# Substitutions in an antibody against an XRE-family regulator

A glycine just past the end of a helix marks this site, offering bare backbone to both antibody chains. It belongs to the target, a DNA-binding transcriptional regulator with an XRE-family helix-turn-helix domain from Pseudoxanthomonas. All structures and binding effects here are computed predictions, not experimental findings.

Target: MVKVSDTLGKRLLQARSASGMTQGELAEAVGITQPSYSALERDISKSTSKIGSLARLLGVDAYWLETGEGAMRRSGLSEALTDYALPPETRRILHSLGKMTERKRKALLELISYSE

Starting antibody Fv: VH: EVQLQESGPSLVKPSQTLSLTCSVTGDSITNYANSWIRKFPGNKLEYMGYINQNGITYYHPSLKSRISITRDTSKNQYYLQLNSVTTEDTATYYCASNGSGVWGAGTTVTVSS VL: DIVLTQSPATLSVTPGDSVSLSCRASQSVEFELHWYQQKSHESPRLLIKYANILESGIPSRFSGSGSGTDFTLSINSVETEDFGMYFCQQSQERPHTFGGGTKLEIK

The two are predicted to dock like this:
């Protein structure tokens, strides 16, 4: 079925439904009131400064959550790329590895070991 | 299409452990919270608990001391273990995938001497 | 625990009738109320999620309304395949709870 509209609130509802968390639990964990969180799901509030925290708690990709673009859930390499503790250059490398075929990834790893 | 199928014993003796398996096809169990629900004689439904996509569990408070929900992502299966059963645990047990709205067919478990 | 009270317990109708099933919560569940159908010897099937969102693949003769404490499942022009049990379920707070059900049966 083709969606005619897609909103932050709808994506939040989808992610929370899959997670089993209640609105109250999620709101408490990110430090807002449950009514404030409910307003996001109902499209009364259109944005939040808590996208990163919400995505982490709900196990979804933060860019997808905020924009509706990309995959809802990260691959293992994509998950590493969303780790804000990693340097940006390292994050970009890991993201590129995650998009490669297994054959290309193995070839790259051989090349890296060759230079040691 | 997501499909769920319960398997396990149909008869368990009091004080034993009830162990059930939910086999999931059509999608990864890591995409949803995966629940166990039971239906008692008389059509009363009880939400027993779940294991979410990150492996974090929730249990109904009345069952918390006896219940364990676990999973094996490599087999795409998740499991119910209910310790120290009594005749009051006689029910039809369902597995269900949150968010997708899909339930298994259910398996009837009788707890009897 | 949030108690969901469904009424009536049994509803006898003729195919073609339009019917409404009630679910009342003991405290507000906002929009966190879902409706399931279970026919004899079948697994439960989600019909309506979050009070009023029709699940994909469910006929449009089903609809949900309400918020807070009072909810209604409506079936416009009941068909023979609609007979069975109907349950509401809340996910507003834990433990998640179900109503006692309404049996929809042929008159």
């Amino acid at each position: 079925m083709v969606k005619v509209s897609d909103t932050l609130g709808k994506r939040l509802l989808q992610a929370r439904s899959a997670s089993g968390m209640t609105q109250g639990e999620l709101a408490e964990a990110v430090g807002i009131t449950q009514p404030s969180y409910s307003a996001l799901e109902r499209d009364i509030s259109k944005s939040t400064s808590k996208i990163g925290s919400l995505a982490r708690l709900l196990g979804v990709d933060a860019y997808w959550l905020e924009t509706g673009e990309g995959a809802m859930r990260r691959s293992g390499l994509s998950e590493a790329l969303t780790d804000y503790a990693l340097p940006p250059e390292t994050r970009r490398i890991l993201h590129s590895l995650g998009k490669m075929t297994e054959r290309k990834r193995k070839a790259l790893l051989e090349l890296i070991s060759y230079s040691e | 299409e997501v499909q769920l199928q319960e398997s396990g014993p149909s008869l368990v003796k009091p004080s034993q452990t009830l162990s059930l398996t939910c086999s999931v096809t059509g999608d990864s169990i890591t995409n949803y919270a995966n629940s166990w629900i039971r239906k008692f004689p008389g059509n009363k439904l009880e939400y027993m608990g779940y294991i979410n996509q990150n492996g974090i569990t929730y249990y109904h408070p009345s069952l918390k001391s006896r219940i364990s929900i676990t999973r094996d992502t490599s087999k795409n299966q998740y499991y119910l273990q209910l310790n120290s059963v009594t005749t009051e645990d006689t029910a039809t047990y369902y597995c269900a995938s949150n968010g997708s709205g899909v339930w298994g067919a259910g398996t009837t478990v009788t707890v009897s001497s | 625990d949030i108690v969901l009270t469904q009424s009536p317990a049994t509803l006898s109708v003729t195919p073609g009738d339009s019917v409404s099933l009630s679910c009342r919560a003991s405290q507000s569940v906002e929009f966190e109320l879902h409706w399931y159908q279970q026919k004899s010897h079948e697994s439960p099937r989600l019909l309506i999620k979050y009070a009023n969102i029709l699940e994909s693949g469910i006929p449009s003769r089903f609809s949900g309304s309400g918020s807070g404490t009072d909810f209604t499942l409506s079936i416009n022009s009941v068909e023979t395949e609609d007979f069975g049990m109907y349950f509401c379920q809340q996910s507003q707070e834990r433990p998640h709870t179900f109503g006692g059900g309404t049996k929809l049966e042929i008159k």

Numbering is sequential along each chain. Each step modifies the parent, the best design so far.

## Light R94->K

Light R94 hydrogen-bonds to the target's G20 backbone and forms a salt bridge with E25. Is lysine expected to enhance or reduce affinity?

It is expected to enhance it, and this design becomes the parent. K94 keeps both interactions and also rests against target T22, so the slimmer cation may fit better.

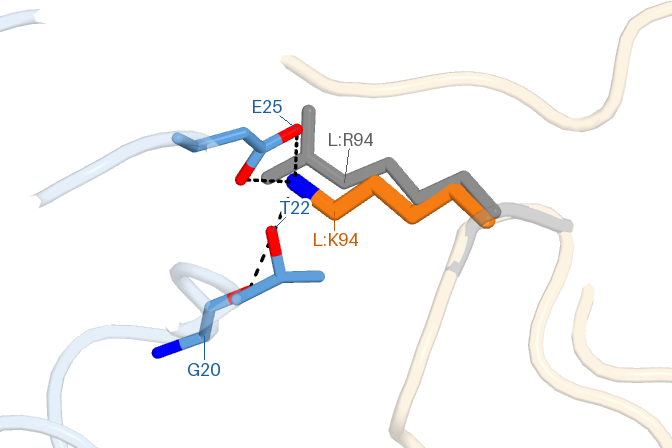
Light R94->K by target G20, T22 and E25, old binder overlaid on the new pose, with old side chains gray, new ones orange and target residues blue. Only one of the repeated predictions is pictured each time, with dashes for its possible hydrogen bonds; only those that persist from model to model count as bonds in the text.

## Heavy I56->L + N98->M

Heavy I56 has no stable contact, while N98 lies against target A18. Does this pair give the target a stronger partner?

No, a predicted equivalent, so the parent stays. L56 remains unengaged, and M98 seemingly just trades target A18 for G20.

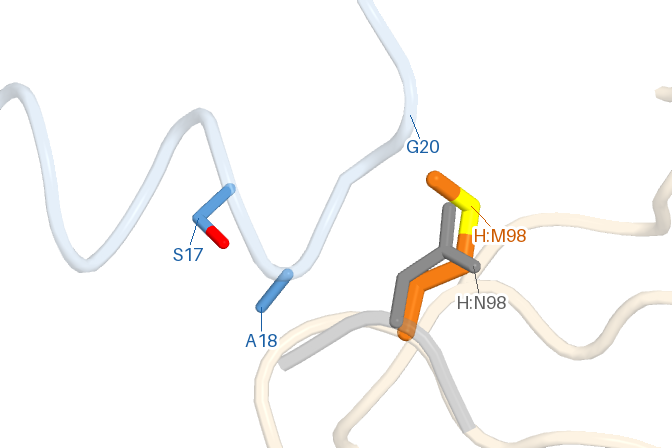
Heavy N98->M near target S17, A18 and G20.

## Heavy N98->K + light E32->Y

Heavy N98 contacts target A18, and light E32 forms a salt bridge with target R16, close to like-charged E41. How does predicted affinity change?

It falls sharply, and the pair is dropped. No reliable bound arrangement emerges. Removing an acid and adding a base near R16 may be responsible, but neither substitution is isolated.

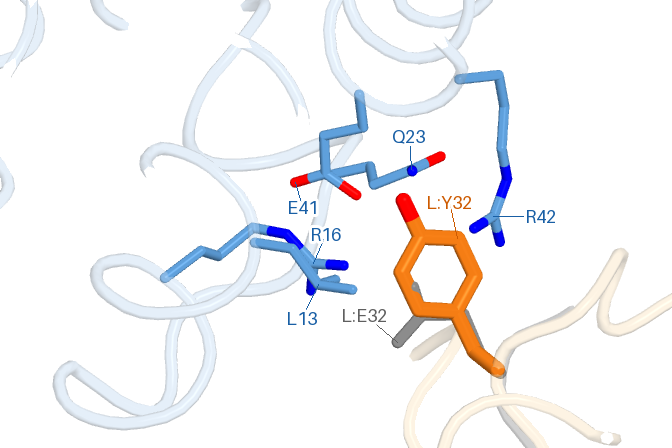
Light E32->Y, overlaid on the earlier pose, with target L13, R16, Q23, E41 and R42.

## Light E30->S + F31->R

Light E30 hydrogen-bonds to target Q34, and F31 leans on target R42. Could these substitutions cost the binder some grip?

No, the modelled grip stays as before, and so does the parent. S30 loses contact and R31 only grazes R42, while heavy N54 gains a hydrogen bond to the target's R56 backbone. The original contacts appear replaceable.

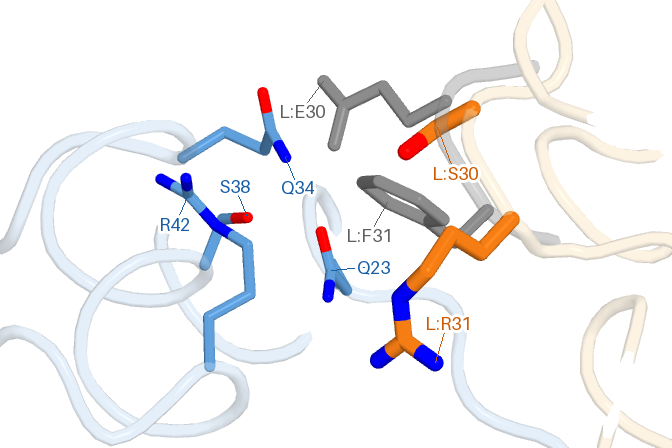
Light E30->S + F31->R near target Q23, Q34, S38 and R42.

## Heavy N31->H

Heavy N31 lies against target R73 and makes a backbone hydrogen bond to it. Does histidine strengthen binding?

No, predicted binding is about the same, and the parent stands. H31 repeats both contacts, plausibly because a backbone bond depends little on the side chain.

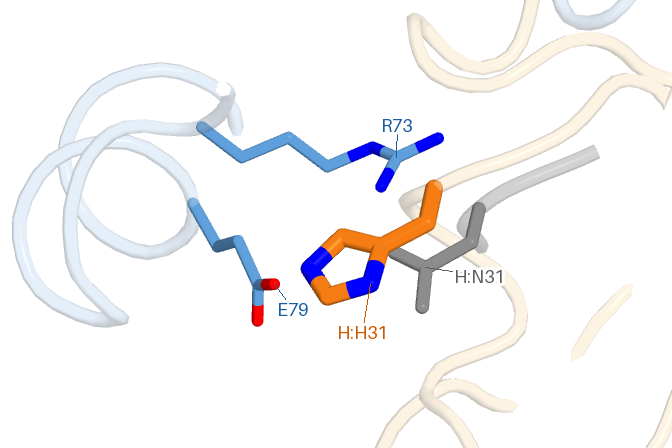
Heavy N31->H with target R73 and E79.

## Heavy Y50->N + light E30->H

Heavy Y50 covers target G20 and hydrogen-bonds to its backbone, while light E30 bonds to target Q34. Should this pair raise or lower affinity?

It is expected to do neither, and is not kept. N50 loses contact and H30 only brushes Q34. New contacts, heavy Y32 with target A18 and light E32 with target Q23, may compensate.

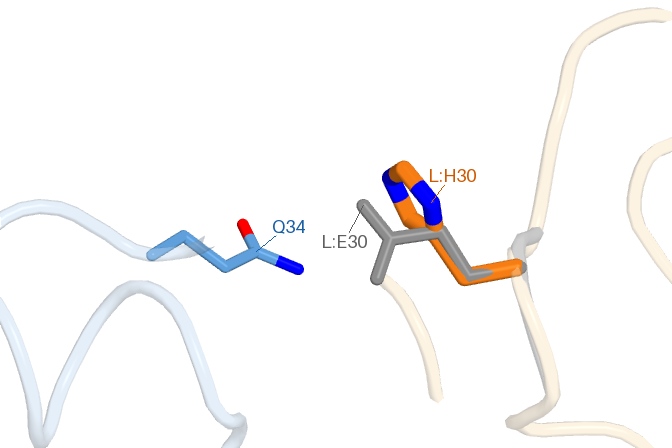
Light E30->H by target Q34, old binder overlaid on the new pose.

## Heavy I56->F + light S56->H

Neither original residue consistently touches the target. Do larger side chains make a stronger partner?

No, the prediction is an equivalent one, leaving the parent in place. Neither ring finds a lasting contact, which probably explains the indifference.

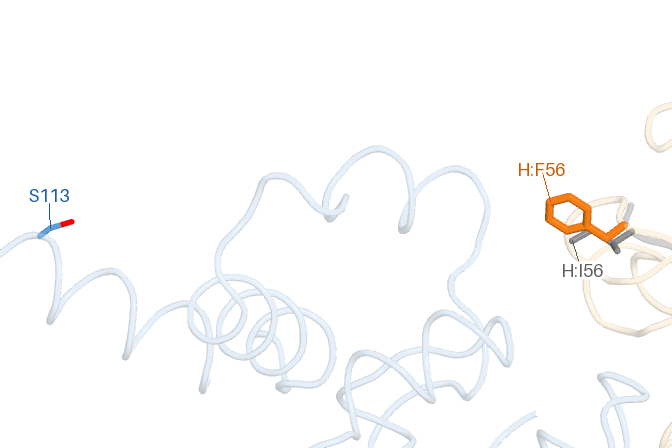
Heavy I56->F with target S113.

## Light E30->S + Y50->F

Light E30 bonds to target Q34, while light Y50 sits against target L13 and S17 and hydrogen-bonds to S17. What happens to predicted affinity?

It holds steady, and the parent remains. F50 keeps the packing without the hydrogen bond, suggesting the hydroxyl is dispensable. S30 disengages, light F31 leaves target R42, and heavy N54 bonds to the target's L57 backbone.

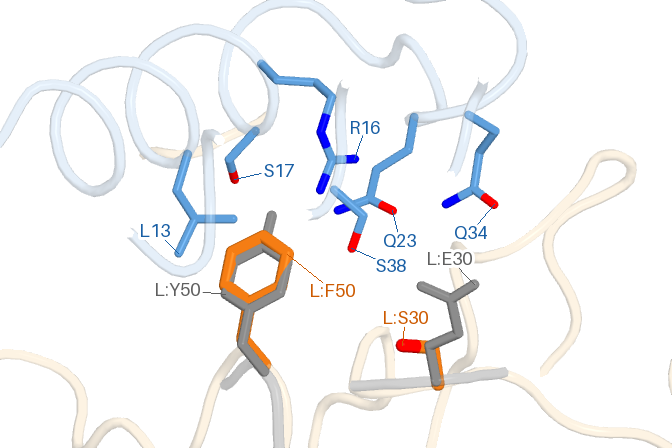
Light E30->S + Y50->F with target L13, R16, S17, Q23, Q34 and S38.

## Heavy Q53->H

Heavy Q53 touches target S19 and hydrogen-bonds to the L58 backbone. Could histidine loosen the grip?

No, the computed grip is about the same, and the parent is retained. H53 settles against L58, perhaps offsetting the lost interactions.

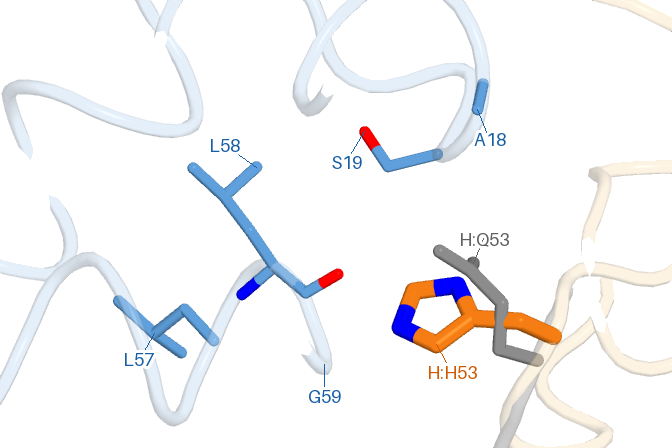
Heavy Q53->H among target A18, S19, L57, L58 and G59.

## Heavy N31->Q + light F31->Y

Heavy N31 contacts target R73, including through a backbone hydrogen bond, and light F31 rests on target R42. Does this pair strengthen binding?

No, predicted binding hardly moves, and the parent stays. Old contacts persist, while Q31 adds a hydrogen bond to R73, Y31 bonds to target Q23 and E41, and light E30 and E32 also bond to Q23. These bonds may merely replace ones to water.

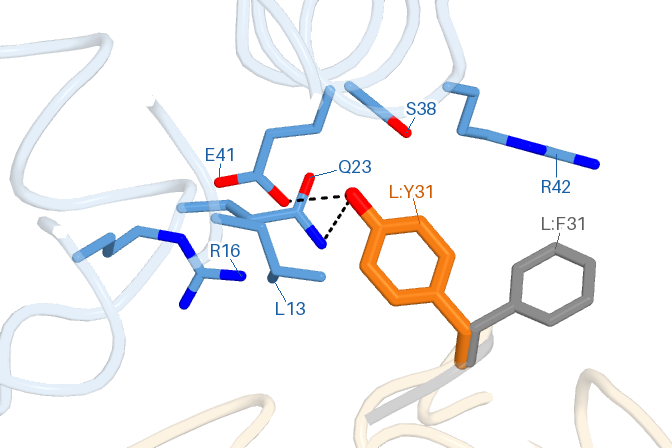
Light F31->Y with target L13, R16, Q23, S38, E41 and R42.

## Heavy Y50->L + light E32->N

Heavy Y50 covers and hydrogen-bonds to target G20, and light E32 pairs with target R16. Is the expected effect enhancing or reducing?

Affinity is expected to drop, so the pair is discarded. L50 still covers G20 without the bond, N32 scarcely reaches R16, and heavy Y32 gains contact with target A18. Since losing heavy Y50 was tolerated earlier, the broken salt bridge is the likelier cause.

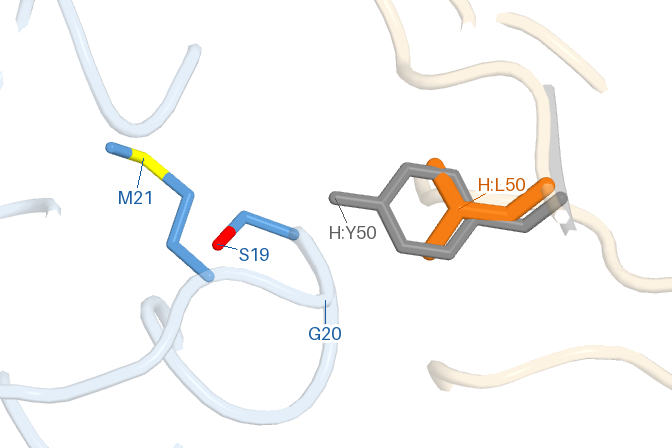
Heavy Y50->L near target S19, G20 and M21.

## Heavy N31->H + light H96->F

Heavy N31 engages target R73, while light H96 only skims target G20 and T22. Does the target get a stronger partner?

Yes, a stronger one is predicted, and both substitutions enter the parent. H31 keeps the R73 contacts, and F96 sits against T22. Because N31->H alone was neutral, the gain probably comes from the nonpolar ring meeting the threonine.

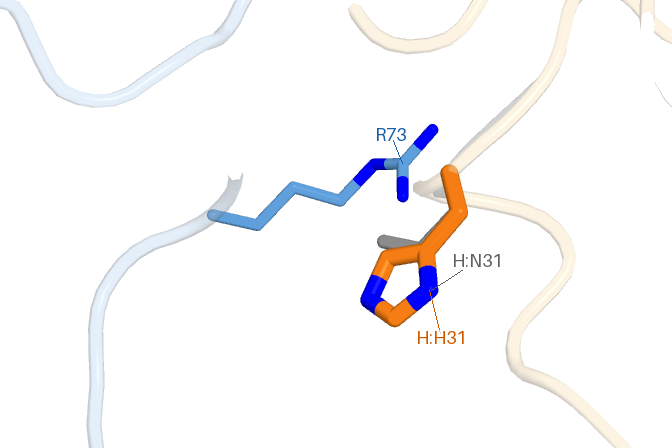
Heavy N31->H beside target R73.

## Heavy Q53->H + light E30->G

Heavy Q53 contacts target S19 and the L58 backbone, and light E30 bonds to target Q34. How does predicted affinity respond?

It stays level, and the parent is unchanged. H53 only lightly touches target S19, L57, L58 and G59, and G30 makes no stable contact. Again, neither original hydrogen bond seems essential.

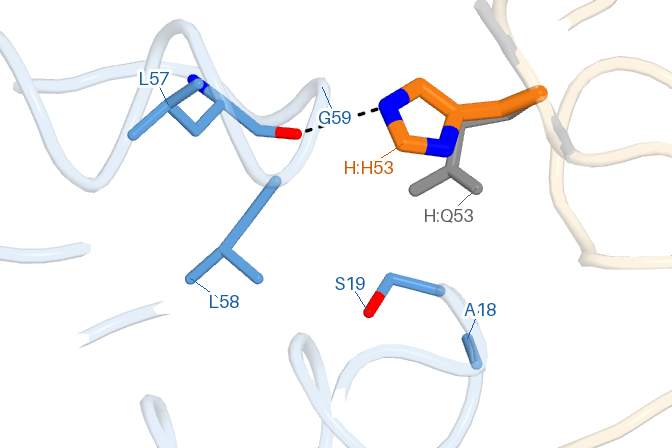
Heavy Q53->H with target A18, S19, L57, L58 and G59.

## Heavy Y32->M + light K94->W

Heavy Y32 grazes target A18 and R73, while light K94 engages target G20, T22 and E25. Could this pair cost some grip?

Yes, the modelled grip loosens greatly, and the parent stays. W94 holds no steady contact, M32 just brushes A18, and heavy A33 and N98 lose their packing on target S19 and A18, respectively. Losing lysine's salt bridge and hydrogen bond is a plausible cause, though it is not isolated.

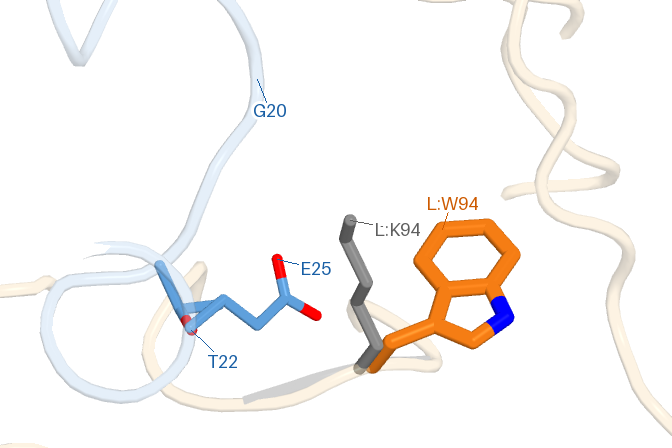
Light K94->W by target G20, T22 and E25.

## Heavy Y32->F + N54->F

Heavy Y32 lightly touches target A18 and R73, and N54 hydrogen-bonds to the target's L57 backbone. Do phenylalanines strengthen binding?

Yes, predicted binding strengthens, and both join the parent. F32 rests on A18, F54 lies across target L57, G59 and L109, and heavy G99 gains a backbone-to-backbone hydrogen bond with target S17. Burying nonpolar surface likely helps, though the credit cannot be divided.

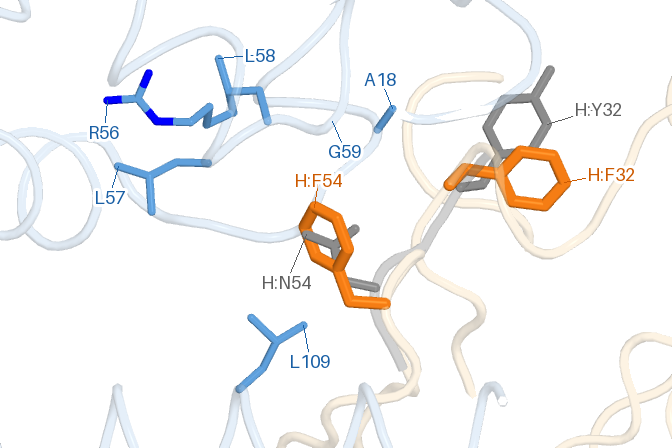
Heavy Y32->F + N54->F with target A18, R56, L57, L58, G59 and L109, old binder overlaid on the new pose.

## Light E32->W

Light E32 pairs with target R16, close to the acidic E41. Is tryptophan expected to enhance or reduce affinity?

It is expected to reduce it severely, and is rejected. The complex can no longer be modelled with confidence. This substitution stands alone, so the position clearly matters, probably through the lost salt bridge and perhaps the added bulk.

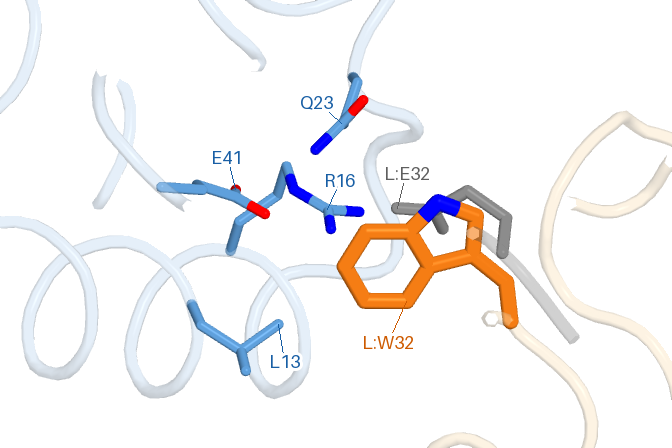
Light E32->W with target L13, R16, Q23 and E41.

## What the target wants

The best design carries heavy N31->H + Y32->F + N54->F and light R94->K + H96->F. It is predicted to bind far better than the start, with a confidently modelled interface.

Final design: VH: EVQLQESGPSLVKPSQTLSLTCSVTGDSITHFANSWIRKFPGNKLEYMGYINQFGITYYHPSLKSRISITRDTSKNQYYLQLNSVTTEDTATYYCASNGSGVWGAGTTVTVSS VL: DIVLTQSPATLSVTPGDSVSLSCRASQSVEFELHWYQQKSHESPRLLIKYANILESGIPSRFSGSGSGTDFTLSINSVETEDFGMYFCQQSQEKPFTFGGGTKLEIK

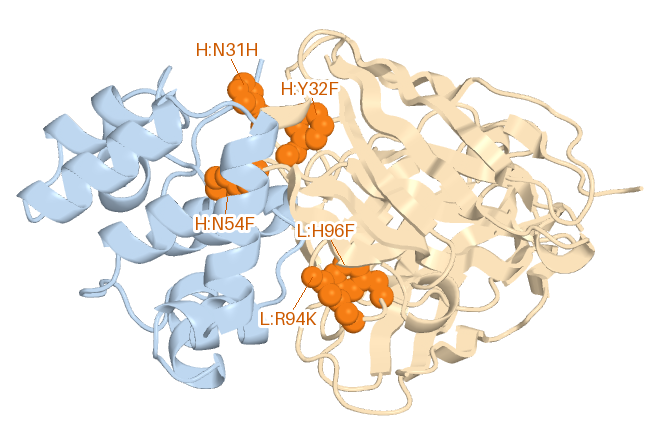
The final complex, target pale blue and binder pale orange, with side chains that differ from the start as orange spheres.

The predictions favor complementary charges on the light chain: glutamate at 32 for target R16, and lysine at 94 for target E25 and the G20 backbone. They also favor phenylalanine at light 96 against target T22 and, tested together, at heavy 32 against target A18 and heavy 54 against the L57 and L109 patch. Heavy A33 and G99 hold target A18 and S17 backbone to backbone.

Light 30 and 31 and heavy 31, 53 and 56 tolerate the variations tried, and extra polar contacts alone bring no predicted gain. The substitutions to avoid are those that remove the charge at light 32 or 94, especially for a bulky aromatic ring, since every such variant is predicted to bind worse.